# Mutations in a minibinder against a Flavobacteriaceae HIT family protein

The starting design is a 71-residue minibinder that lays its second strand alongside a strand of the target, a HIT family protein from Flavobacteriaceae. All structures and binding effects are computed predictions and may be mistaken.

Target sequence: MDCILCKIKEQTVPYSGVIAKTKYWTIMVSREQHTLGTLIVFHNTHTVRFSSISKQALLEFQHIQVTFEKALSSLFNPDLFNYLQCGNQVEHLHFHLIPRYKSSRNYHNQEFVDINYGNSVKETHKITSDAFITLLKHSIQCEIHPF

Starting design: MPGELFRDPEAELEARGFEILARIDAYDPKKKKRVLWVKAIDLDDDDDDVRALDVEYDRASGRWLVVEERR

The predicted pose of the binder on its target:
Amino acid sequence: MDCILCKIKEQTVPYSGVIAKTKYWTIMVSREQHTLGTLIVFHNTHTVRFSSISKQALLEFQHIQVTFEKALSSLFNPDLFNYLQCGNQVEHLHFHLIPRYKSSRNYHNQEFVDINYGNSVKETHKITSDAFITLLKHSIQCEIHPF
Amino acid sequence: MPGELFRDPEAELEARGFEILARIDAYDPKKKKRVLWVKAIDLDDDDDDVRALDVEYDRASGRWLVVEERR
Repeated sequence: MDCILCKIKEQTVPYSGVIAKTKYWTIMVSREQHTLGTLIVFHNTHTVRFSSISKQALLEFQHIQVTFEKALSSLFNPDLFNYLQCGNQVEHLHFHLIPRYKSSRNYHNQEFVDINYGNSVKETHKITSDAFITLLKHSIQCEIHPF
Repeated sequence: MPGELFRDPEAELEARGFEILARIDAYDPKKKKRVLWVKAIDLDDDDDDVRALDVEYDRASGRWLVVEERR
């Protein structure tokens, strides 16, 4: 099977944006930063449907939500979070964790604005640089204090 | 558990009668170490027997050092 998420999980294709791994999930910085701090949370085993995961994976997903929402809140103080699961191009089960912002944020001397706040996120097709991904990963890793 | 070195923290906790609720494996840039945080519970005990462990990878021994345990 030629799946990019499986290859990232198995480390046969390295990705500098991987933040953390759990028993059932891998968390990484999204190459498409729809908003500042957009993450991908993907299921470690190649599974297509959210309805097919184990009870244990579902419970662990809730702990991941708590952990990473806290980290993102400490860094950026977003006003809310969106969780988006589609699978239109990559069928391997994953969620975009998308922080939402009423007003701008500054990060490493750049201003970030969530233009569509109040509505569905405006998706970007712009690929974020490896340097920015590494900075964001490092910042989040400094704020992970899960339990 | 603080000060203990584990080859496999999950397997050790399971052998001691705990079920792993969550674990997070990440790099900690402040400590410059690979870290593992584990939340575990004894399902056959009362509901208050939850453990949270901070564990660090020790490169010299190739084992995981338990740094802190919380309830």

Binder D25 pairs with target K21 through backbone hydrogen bonding, and binder A26 rests against target A20. Binder A22, I24, W37 and K39 cover a patch formed by the target's helical H63 and T67 and its C-terminal I144, P146 and F147. In a binder loop, P29 and K30 meet the target helix carrying C142.

Each design is built on and compared with the incumbent, the best design so far. Mutations are always in the binder.

## 1. A26V/R70N

A26V/R70N is predicted to bind worse than the starting design. Originally, A26 packs against target A20 and R70 hydrogen-bonds to the backbone of target F147. The variant has no reliable pose. Valine may crowd the strand pairing, or asparagine may be too short to reach F147.

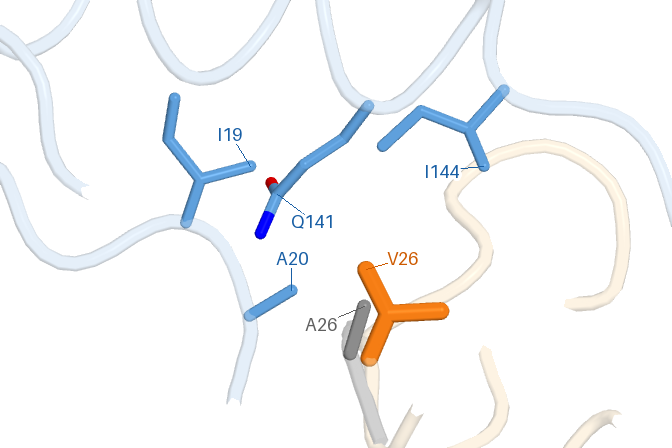
A26V near target I19, A20, Q141 and I144, with the old side chain gray, the new one orange and target residues blue. Here and below, any dashes link polar atoms that lie close in one sampled model; some don't hold up in repeat predictions, and the text doesn't count them.

## 2. A26S/V38A/K39H

This design is a far poorer predicted binder, and its placement is uncertain. Serine brings a hydroxyl to the nonpolar contact with target A20, while histidine replaces the long, flexible K39 that lies against target H63 and F147. V38 only grazes F147, but trimming it could loosen the binder's third strand. These effects cannot be separated.

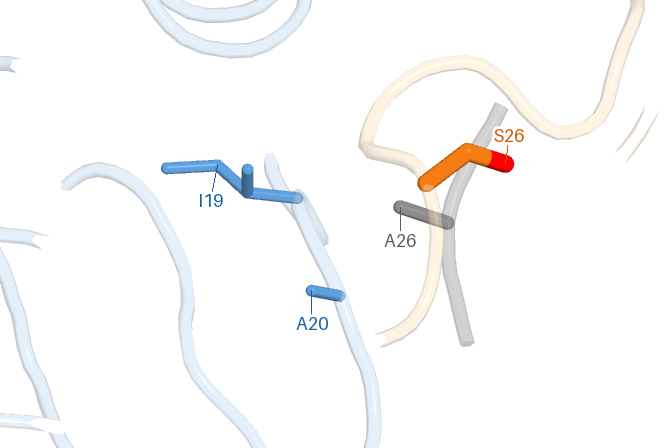
A26S beside target I19 and A20, with the variant overlaid on the earlier design's pose.

## 3. A26P

A26P alone ranks far worse. Alanine's contact with target A20 gives way to an unresolved binding mode. Proline lacks a backbone NH and fits poorly in strands, so it probably disturbs the pairing next door at binder D25.

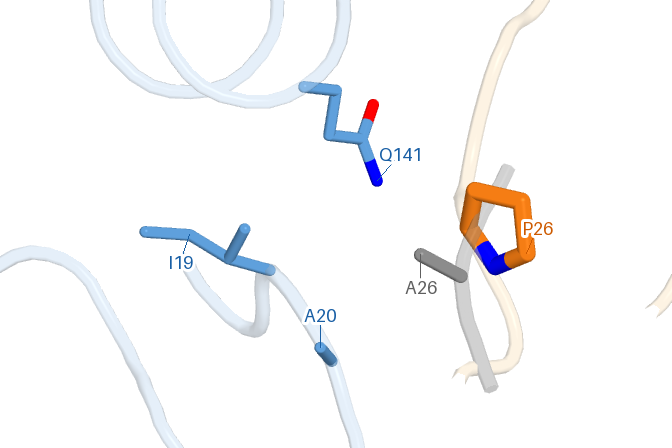
A26P with target I19, A20 and Q141.

## 4. R23A

R23A is predicted to bind better and becomes the incumbent. The arginine packs against target K23 and has a backbone hydrogen bond to target E60, whereas alanine only brushes target K21, T22, K23 and E60. Elsewhere, binder L21 gains packing on target H63, and binder W37 on target H145. Removing a bulky positive charge beside a target lysine may let the surfaces settle together.

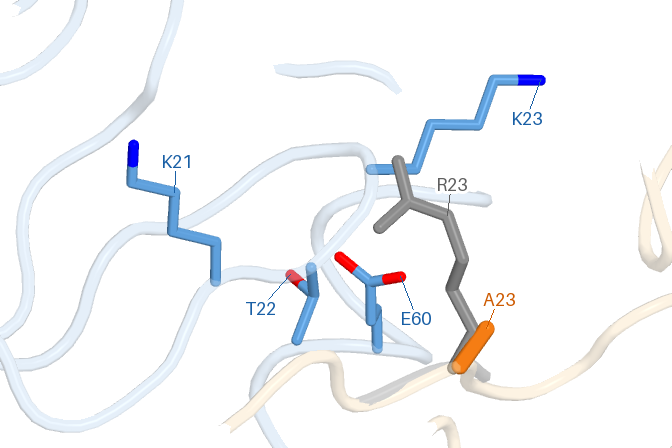
R23A with target K21, T22, K23 and E60.

## 5. P29S/W37N

With P29S/W37N, predicted binding is far worse. In the incumbent, P29 sits against target H138, Q141 and C142, and W37 spans target I144 through F147. Small polar residues offer much less nonpolar surface than these rings, which may be why no dependable pose emerges. Either mutation could be responsible.

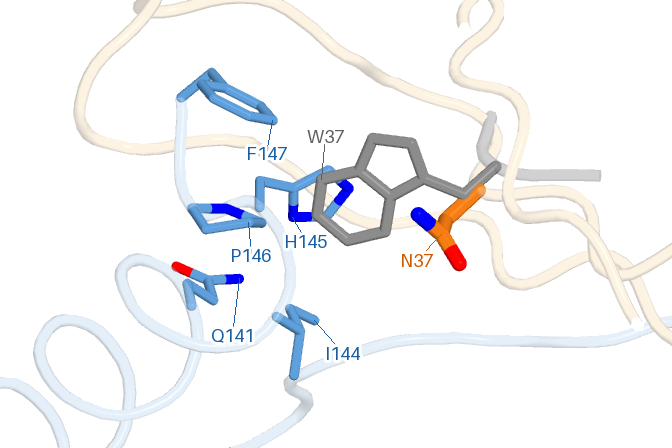
W37N with target Q141, I144, H145, P146 and F147.

## 6. P29L

P29L also ranks far worse, with no trustworthy placement. Leucine is nonpolar, so hydrophobicity alone appears insufficient against target H138, Q141 and C142. Proline's compact ring and constrained backbone probably shape the loop to fit this helix.

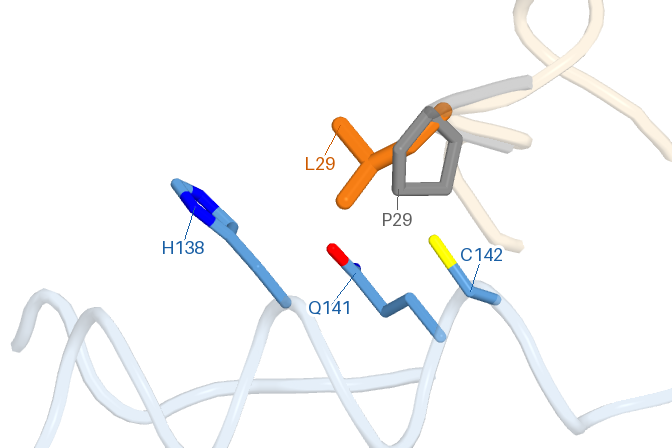
P29L with target H138, Q141 and C142.

## 7. L21N/D25E/V38A

The combination is a far poorer predicted binder. Binder L21 packs on target H63, but asparagine only skims H63 and E60. E25 preserves the backbone pairing with target K21, and A38, like the valine, is marginal to target F147. Lost leucine packing is a plausible cause, though V38A could also weaken the binder's sheet.

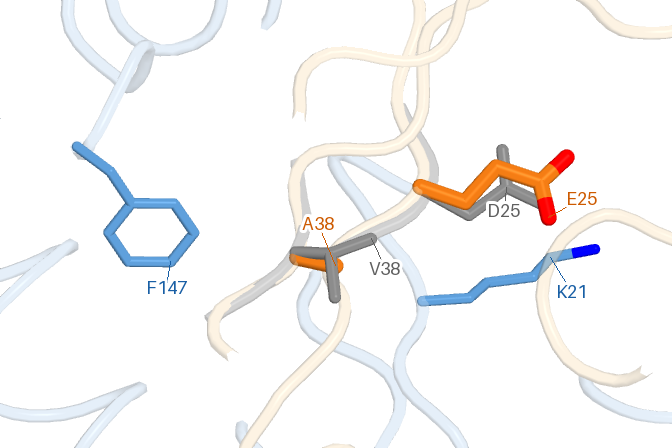
D25E and V38A with target K21 and F147.

## 8. D44A

D44A leaves the ranking about the same, and the incumbent stays. Neither residue at this loop position makes a lasting contact with the target, consistent with the charge mattering little.

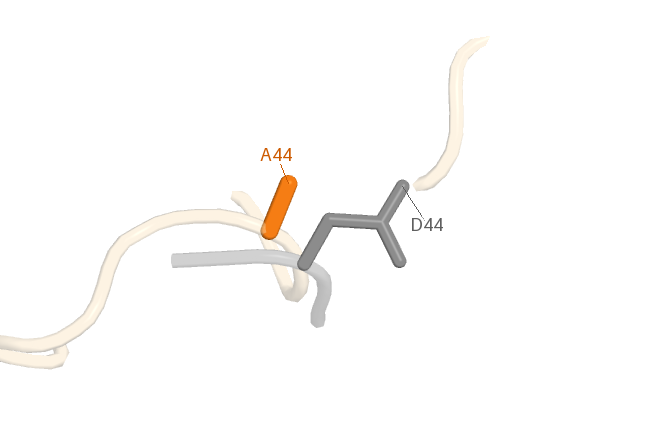
D44A, with no target residue close enough to draw.

## 9. D25E/A26I/R70L

This design is predicted to bind worse. E25 keeps the pairing with target K21, and I26 extends its packing beyond target A20 to I19, Q141 and I144. L70 rests on target P146 but gives up arginine's hydrogen bond to F147.

Binder E14 gains a salt bridge to target K23, and binder A23 a backbone hydrogen bond to target E60, while binder L21 leaves H63. A larger residue can thus fit at position 26, but the added contacts bring no net gain in this combination.

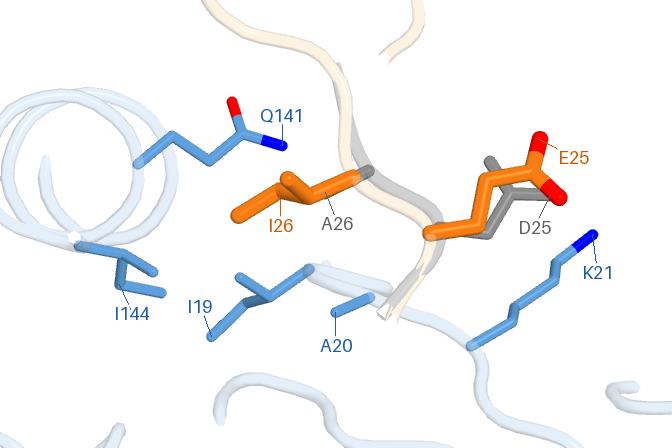
A26I and D25E with target I19, A20, K21, Q141 and I144.

## 10. D25Q/A52F/R70Y

D25Q/A52F/R70Y ranks worse than the incumbent. Q25 retains the backbone pairing with target K21, and F52 contacts target F147 as alanine does. Y70 makes only glancing contact with target H145 and F147, and binder L21 loses its packing on H63. The missing arginine hydrogen bond, shared with design 9, may contribute.

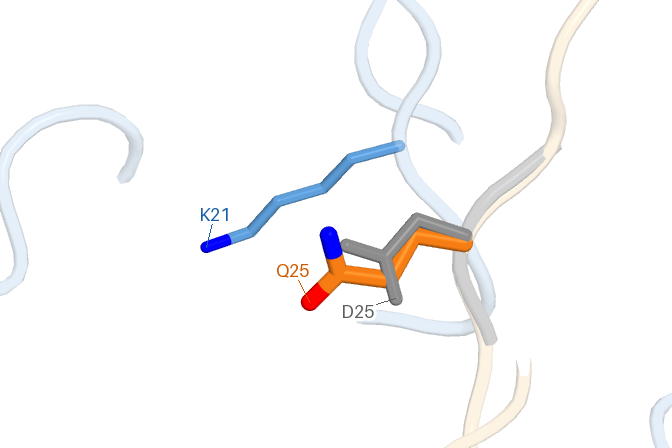
D25Q with target K21.

## 11. V38L/K39Y

Predicted binding is far worse for V38L/K39Y, which cannot be placed with confidence. V38 is peripheral to target F147, whereas K39 lies against both F147 and H63. As with histidine in design 2, a rigid ring may fit poorly where a flexible lysine sits, but position 38 changes in both designs.

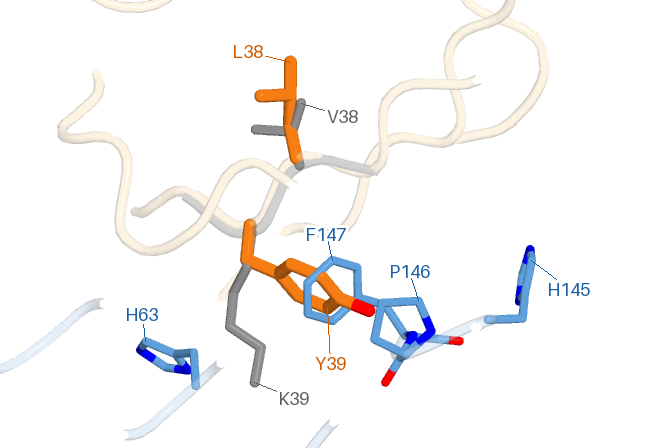
K39Y and V38L with target H63, H145, P146 and F147, the variant overlaid on the earlier design's pose.

## 12. E10R/L21S/Y27E

These mutations give a poorer predicted binder. Serine replaces leucine's packing on target H63 with slight contact across L59, E60 and H63. Binder position 10 stays marginal to target K23, though it now carries a like charge. E27 keeps tyrosine's faint contact with target Q141 but not with I19, and binder W37 loses target H145. Reduced nonpolar packing is one possible explanation.

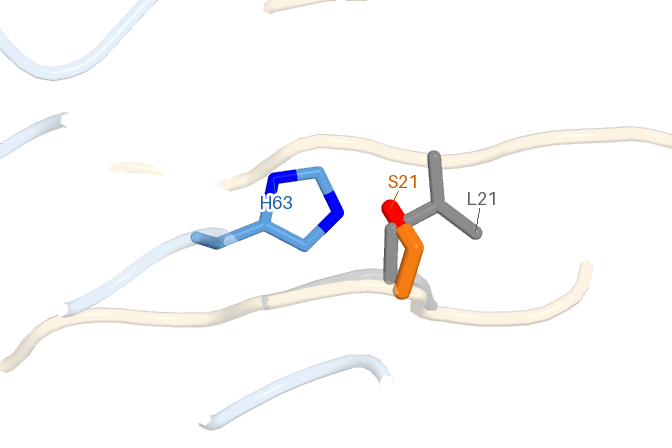
L21S with target H63.

## 13. L21I

L21I ranks worse. Both isomers pack on target H63, so the contacts do not explain the difference. Isoleucine branches nearer the backbone and may fit less well against the helix.

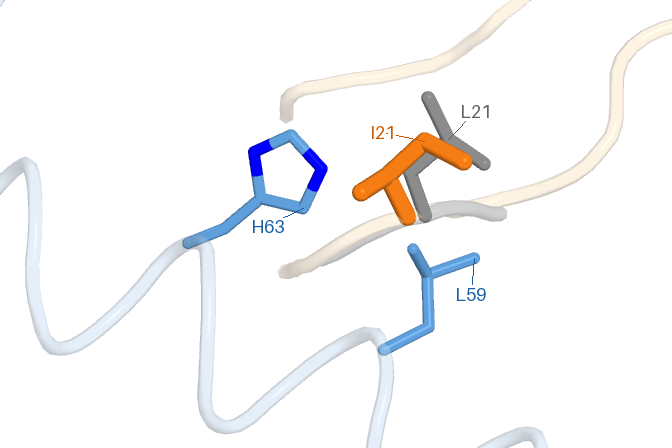
L21I with target L59 and H63.

## 14. P2V/D25E/D46P

P2V/D25E/D46P is a better predicted binder and replaces the R23A incumbent. Binder positions 2 and 46 lie in loops with no persistent target contact before or after, and E25 pairs with target K21 as aspartate does. Binder L21 shifts from target H63 to the nonpolar L59, while binder W37 loses H145.

Glutamate suits strands better than aspartate, and proline may stiffen its loop. However, D25E also appears in the poorer designs 7 and 9, and no mutation here can be credited individually.

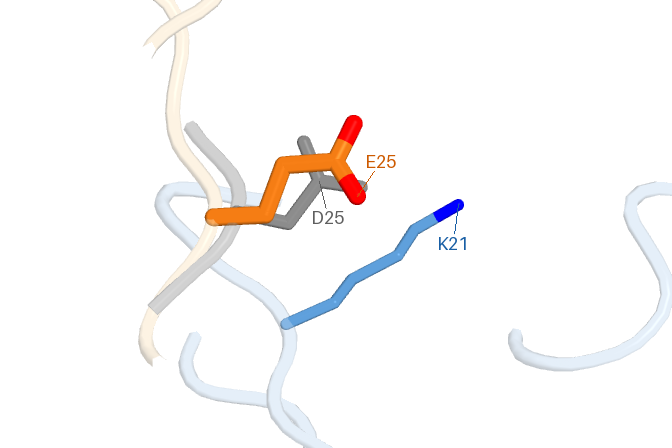
D25E with target K21.

## 15. V55F/V66L

V55F/V66L is predicted to bind better still and is carried forward. Neither position, in the binder's fourth and fifth strands, steadily touches the target in either form. Yet binder E14 gains a salt bridge to target K23, and binder W37 regains target H145. The larger side chains may act indirectly by adjusting the binder's own packing.

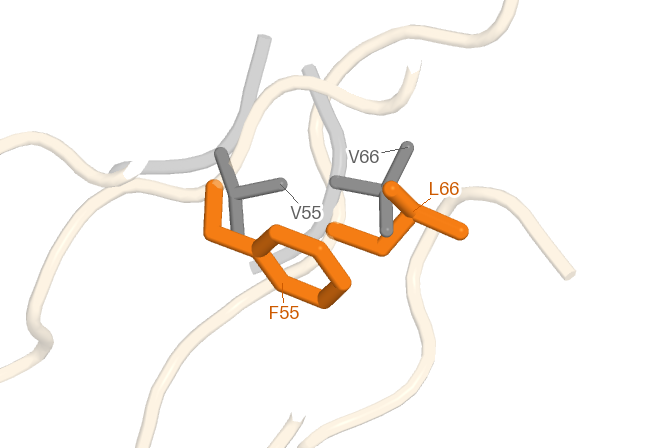
V55F and V66L, with no target residue near enough to show.

## 16. R7A/L53F

R7A/L53F ranks about level with the incumbent and is not retained. Binder positions 7, in a loop, and 53, in the fourth strand, have no sustained target contact before or after, which fits the unchanged result.

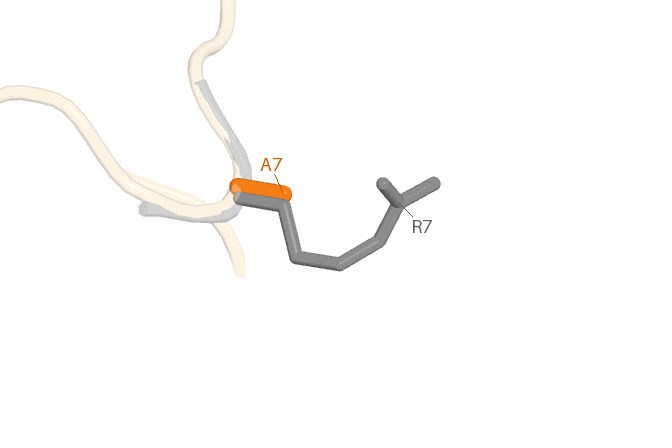
R7A, with no target residue in drawing range.

## Final design and target preferences

The best design overall is design 15, carrying P2V/R23A/D25E/D46P/V55F/V66L. It ranks far better than the start, and its interface is predicted with confidence.

Final sequence: MVGELFRDPEAELEARGFEILAAIEAYDPKKKKRVLWVKAIDLDDPDDDVRALDFEYDRASGRWLLVEERR

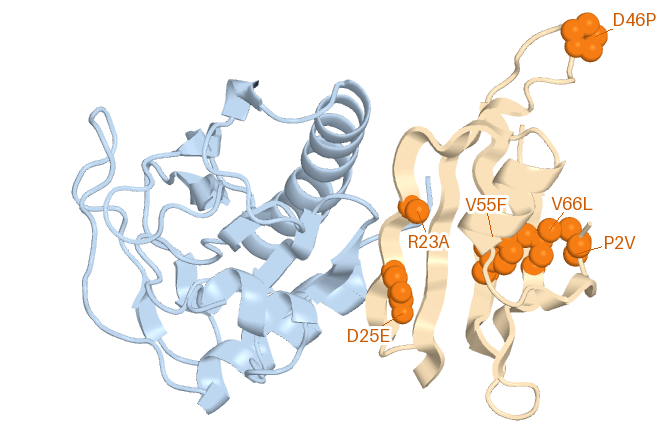
The final complex, with the target pale blue, the binder pale orange and side chains that differ from the start as orange spheres.

The predictions favor a binder strand paired with target K21. That backbone pairing survives with aspartate, glutamate or glutamine at binder position 25. Alanine is preferred to arginine at position 23, near target K23, which instead forms a salt bridge with binder E14. No design replacing binder A26 improves, and proline there is strongly disfavored.

The target's H63, T67 and C-terminal residues are covered by small A22 and A52, aliphatic I24, aromatic W37 and flexible K39, with R70 hydrogen-bonding to the F147 backbone. The case for keeping W37, K39 and R70 rests on combined mutations. Single mutations support leucine over isoleucine at position 21, facing target L59 and H63, and proline over leucine at position 29, facing target H138, Q141 and C142.

Overall, the predictions argue against small polar replacements at these packing sites and rings at position 39. They favor preserving the fitted contacts while exploring supporting positions such as 55 and 66.